The starting design is a nanobody (VHH) that sits against a helix and a neighbouring loop of a DUF1659 domain-containing protein from Eubacterium. Every structure and binding outcome here is computed, not measured.

Target sequence: MAVEETKKDTKLKVTVNHGEKLGKIERSSKSYGDVDHEATKEQLRSAYKHITGMQEPIGEGCERVTTSDITEIV

Starting nanobody: EVQLVESGGGLVQPGGSLTLSCAASGFTFSSSDAAWYRQAPGKKRELVAHIQSSGTTYYMKSVKGRFTISRDNAKNSVYLQMNSLRAEDTAVYYCAAVDTLTHIGYWGQGTLVTVSS

Numbering runs sequentially along each chain, not by an antibody scheme. On the helix, target His50 meets binder Asp33, Ala35, Tyr37 and Val98, while target Met54 lies against binder Ala96, Val98 and Trp107. The binder's own His50 and Gln52 hydrogen-bond to target Ser46. Framework residues between Met60 and Lys64 hold the target loop around Asp34 and Asp36. The best design so far is called the incumbent.

Could D33L+A34D+H103G give the binder a tighter hold on the target? Yes, the predicted hold is tighter, and this design becomes the incumbent. In CDR1, residue 33 hydrogen-bonds to target His50 through its backbone, so leucine keeps the bond. Residue 34 only grazes that histidine before and after, as CDR3 residue 103 does target Gly53. Elsewhere, binder Tyr58 gains contact with target Gln43, and the Ala96 backbone bonds to target His50. The interface may settle more closely, but no single mutation can be credited.

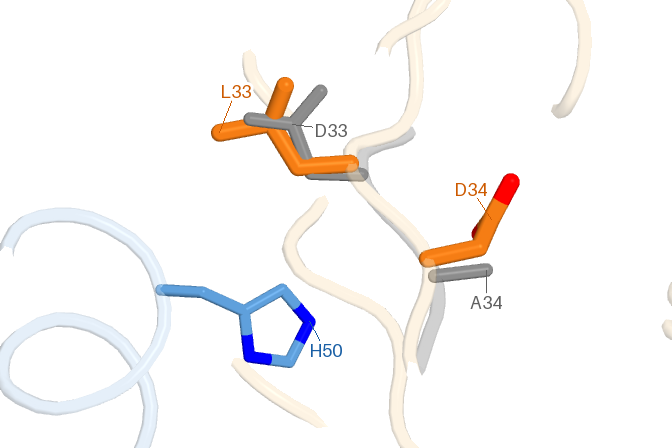
D33L and A34D beside target His50, with old side chains gray, new ones orange and target residues blue. These views use one predicted model apiece and draw its polar contacts as dashes; the text goes by what most predictions agree on, which may be fewer bonds.

Does A35V reduce the binder's affinity? Yes, predicted affinity falls sharply. Ala35 in CDR1 rests against target His50, and with valine there the binder has no reliable placement. The two extra methyl groups probably do not fit against the ring.

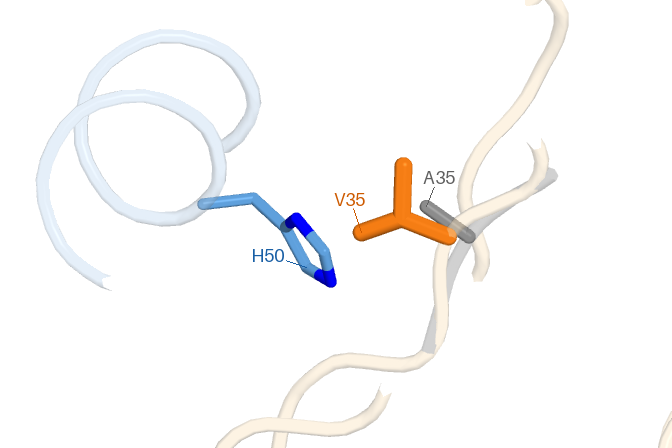
A35V overlaid on the incumbent's pose, beside target His50.

Does H50Y+T56S+G103E compromise recognition of the target? Yes, modelled recognition suffers badly. Binder His50 in CDR2 touches and hydrogen-bonds to target Ser46, whereas Thr56 has no consistent partner and Gly103 only brushes target Gly53. The variant gives no dependable complex. Tyrosine's larger ring is a plausible cause, but the three mutations cannot be separated.

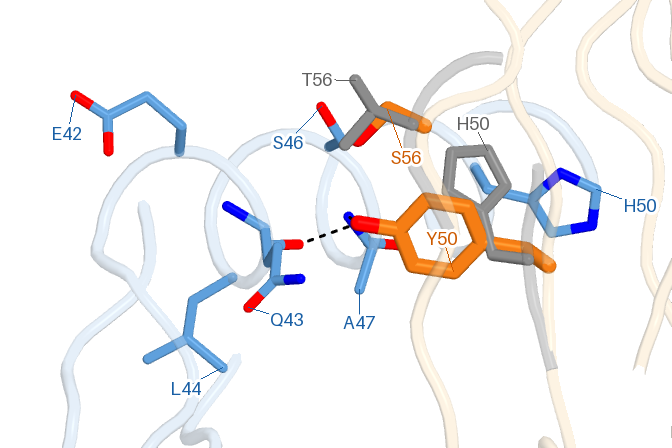
H50Y and T56S, with target Gln43, Ser46, Ala47 and His50.

Which binds more strongly, D34R or the incumbent? The incumbent, by a wide predicted margin. Binder Asp34 hardly reaches target His50, so its contacts do not explain why the arginine design cannot be placed with confidence. A long, oppositely charged side chain might disturb CDR1 itself.

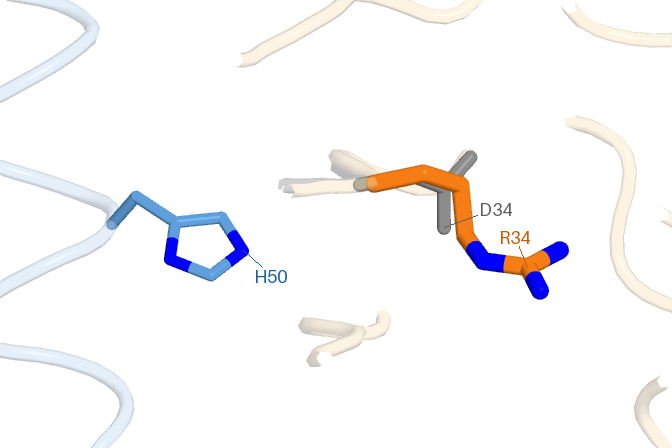
D34R overlaid on the incumbent's pose, near target His50.

Could H50Y+G105K tighten the hold? No, the expected hold is far looser, and no trustworthy arrangement emerges. The design replaces the histidine that bonds to target Ser46 and puts a long, charged chain in CDR3, where Gly105 skims target Gly53 and Met54. Either mutation could crowd the helix.

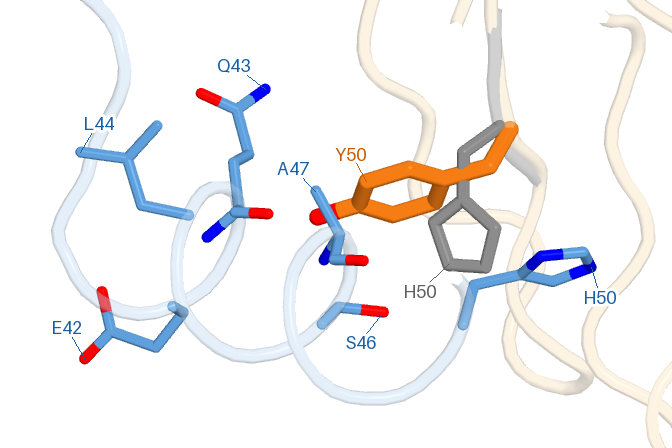
H50Y overlaid on the incumbent's pose, with target Gln43, Ser46 and Ala47.

Does A35M lower affinity for the target? Yes, computed affinity drops steeply. Alanine's contact with target His50 gives way to a complex too uncertain to interpret. Methionine is unbranched and flexible yet fares like valine, which suggests that the limit at binder position 35 is volume.

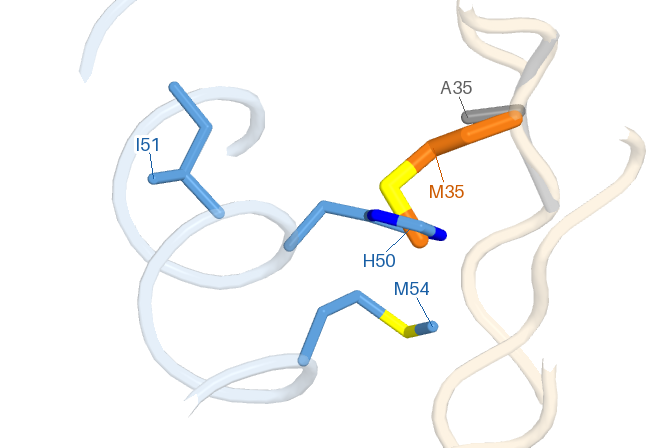
A35M overlaid on the incumbent's pose, with target His50, Ile51 and Met54.

Does H50Y+A96T impair recognition? Yes, severely, according to the prediction. In the incumbent, His50 engages target Ser46, while Ala96 in CDR3 touches target Met54 and bonds through its backbone to target His50. The variant has no credible position on the target. Every design with Tyr50 has fared very poorly, which casts suspicion on tyrosine, although it has not been tested alone.

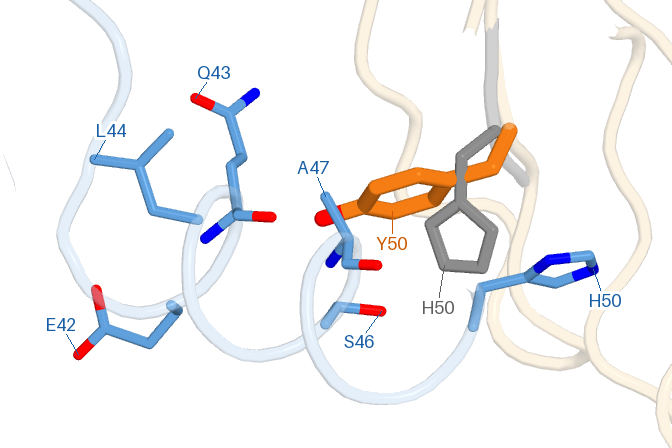
H50Y overlaid on the incumbent's pose, beside target Ser46, Ala47 and His50.

How does V98T rank against the incumbent? The incumbent is predicted to bind far more strongly. Val98 in CDR3 covers target His50, Gly53 and Met54, and the threonine design finds no convincing fit. Threonine has nearly valine's shape but swaps a methyl for a hydroxyl, so the likely cost is burying a polar group on a patch that prefers hydrocarbon.

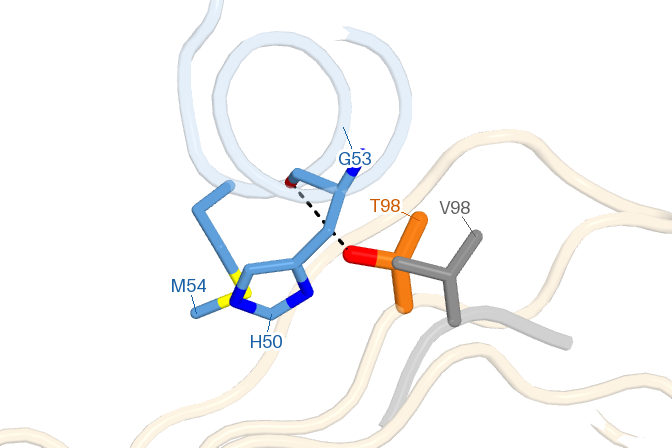
V98T with target His50, Gly53 and Met54.

Could V98I give the binder a firmer hold? Yes, the modelled hold is firmer, and Ile98 is carried forward. Isoleucine covers the same target His50, Gly53 and Met54, and its extra carbon may fill the space better while keeping it nonpolar. Elsewhere, binder Lys61 gains contact with target Val35, and the backbone bond from Ala96 to target His50 disappears.

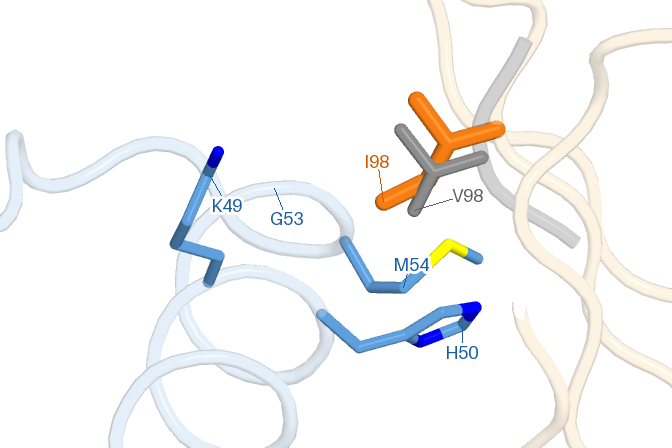
V98I with target Lys49, His50, Gly53 and Met54.

Does L33Q+Q52N reduce affinity? No, it raises predicted affinity, and both mutations join the incumbent. Gln33 keeps the backbone bond to target His50, and the shorter amide of Asn52 in CDR2 still bonds to target Ser46. The gains lie nearby: binder His50 now touches target His50, Thr56 reaches target Gln43, and Tyr58 reaches target Leu44. Asparagine may draw CDR2 closer to the helix, though its effect is not isolated from that of Gln33.

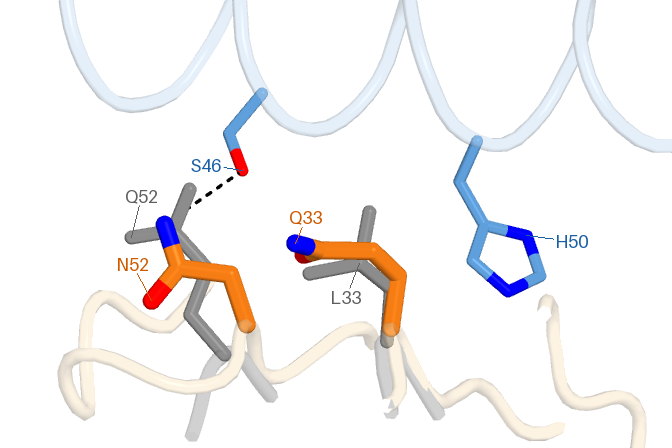
L33Q and Q52N with target Ser46 and His50.

Does A35L compromise recognition? Yes, predicted recognition is much poorer. Where alanine fits against target His50, leucine leaves the complex unresolved. Valine, methionine and leucine all offer more nonpolar surface and all do badly, as expected if there is room for little beyond a methyl group.

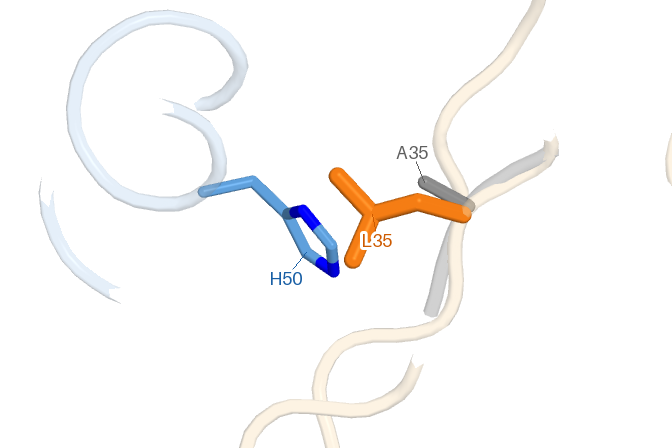
A35L overlaid on the incumbent's pose, beside target His50.

Which binds more strongly, H50L or the incumbent? Neither: they look about equivalent in prediction, so the incumbent stays. Binder His50 hydrogen-bonds to the side chain and backbone of target Ser46 and lies against target Ser46, Ala47 and His50. Leucine keeps only the packing against Ser46. The binder also loses the Asn52 bond to that serine, the Thr56 contact with target Gln43 and the Tyr58 contact with target Leu44. These losses do not explain a tie, although hydrogen bonds may bring little net gain when they replace bonds to water.

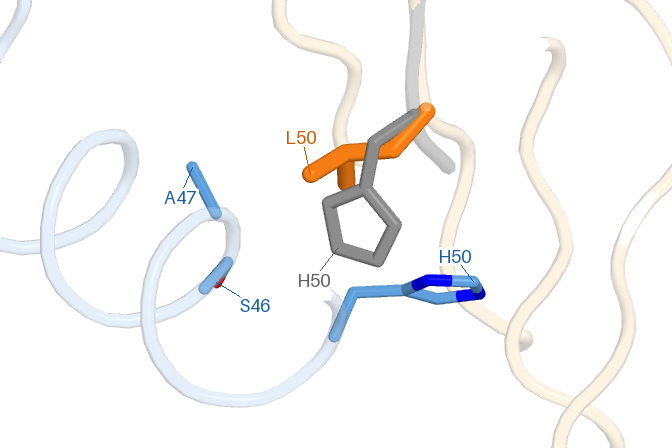
Binder mutation H50L with target Ser46, Ala47 and His50.

Could G105D tighten the binder's grip? No, the computed grip is far looser. Gly105 lies just within reach of target Gly53 and Met54, and aspartate leaves no reliable binding mode. A carboxylate is probably unwelcome beside this nonpolar patch, and it may also strain CDR3.

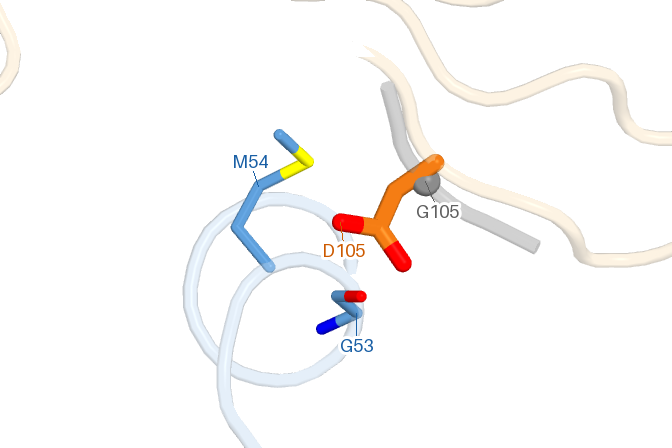
G105D with target Gly53 and Met54.

Does I98T lower the binder's affinity? Yes, expected affinity is much lower. Of isoleucine's partners, threonine keeps target Gly53 but loses His50 and Met54. Binder Leu47 also parts from target Ala47, and Lys61 from target Val35. New contacts from binder Gln33 to target Lys49 and His50 do not compensate. As with V98T, position 98 appears to need a nonpolar side chain.

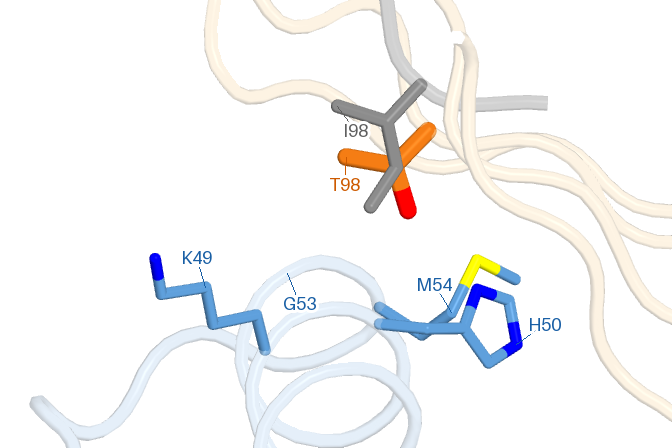
I98T with target Lys49, His50, Gly53 and Met54.

Does Y58V impair recognition of the target? Yes, modelled recognition deteriorates greatly. Tyr58 in CDR2 spans target Gln43, Leu44 and Ala47, and the smaller valine misses Leu44. Losses spread to the framework, where Leu47 leaves target Ala47 and Ile51, and Met60 leaves target Asp34. The broad aromatic ring may help seat this whole side of the binder.

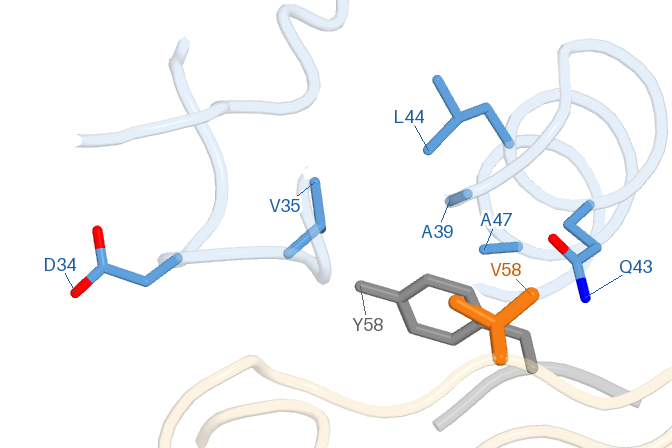
Y58V with target Asp34, Gln43, Leu44 and Ala47.

How does A96T+I98N rank against the incumbent? The incumbent is predicted to bind more strongly. Thr96 keeps alanine's contact with target Met54 and adds a hydrogen bond to target His50. Asn98 touches target Gly53 and bonds to its backbone, but gives up isoleucine's contacts with His50 and Met54. Binder Leu47 and Lys61 again lose target Ala47 and Val35. The new bonds seem not to repay the lost packing, though each mutation's share is unknown.

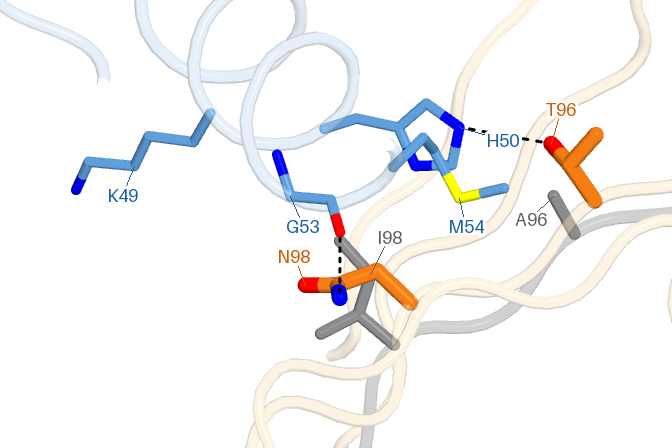
A96T and I98N with target Lys49, His50, Gly53 and Met54.

Could N52P+G105A give a tighter hold? No, the predicted hold stays similar, and the incumbent is kept. Proline lacks asparagine's amide and loses the bond to target Ser46, while binder His50 loses its bond to that serine's backbone and its contact with target Ala47. In return, Ala105 rests on target Met54, which glycine only skims, and binder Tyr37 and Tyr58 gain target Met54 and Ala39 respectively. The gains and losses may cancel.

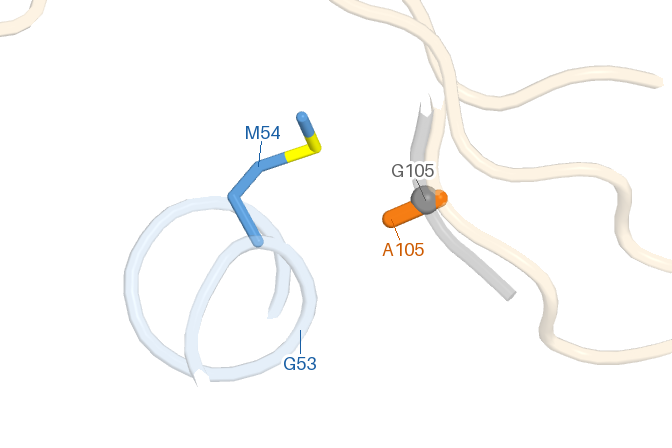
G105A with target Gly53 and Met54.

The best design overall carries D33Q+A34D+Q52N+V98I+H103G relative to the start. It is predicted to bind far better than the starting nanobody, with moderate confidence in the modelled interface.

Its sequence: EVQLVESGGGLVQPGGSLTLSCAASGFTFSSSQDAWYRQAPGKKRELVAHINSSGTTYYMKSVKGRFTISRDNAKNSVYLQMNSLRAEDTAVYYCAAIDTLTGIGYWGQGTLVTVSS

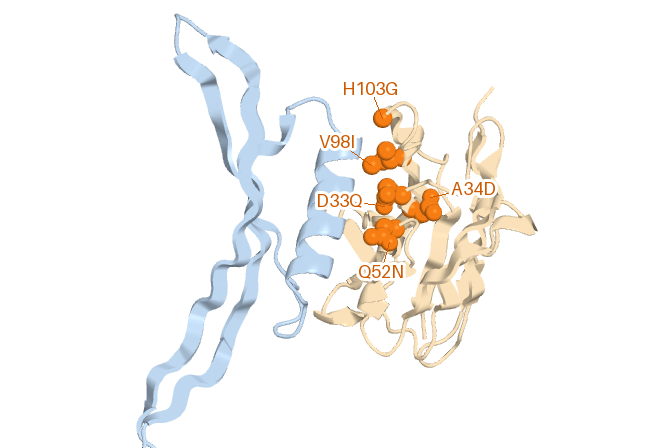
The whole final complex, with the target pale blue, the binder pale orange and side chains that differ from the start as orange spheres.

The predictions favor a binder that fits closely around target His50, Gly53 and Met54. That means alanine at binder position 35 and a nonpolar side chain at 98, with isoleucine preferred to valine. Tyr37, Ala96 and Trp107 complete this surface. Along the helix, the large ring of Tyr58 is favored over valine against target Gln43, Leu44 and Ala47. The framework's hold on the target loop, including the salt bridge from Lys64 to target Asp36, persists in the best design but is untested by mutation.

There is more latitude opposite target Ser46, where binder position 50 accepts histidine or leucine, and Pro52 is tolerated together with Ala105. The predictions disfavor larger side chains at 35, polar ones at 98, arginine at 34 and aspartate at 105. Tyrosine at 50 and lysine at 105 are also suspect, though both appear only alongside other mutations.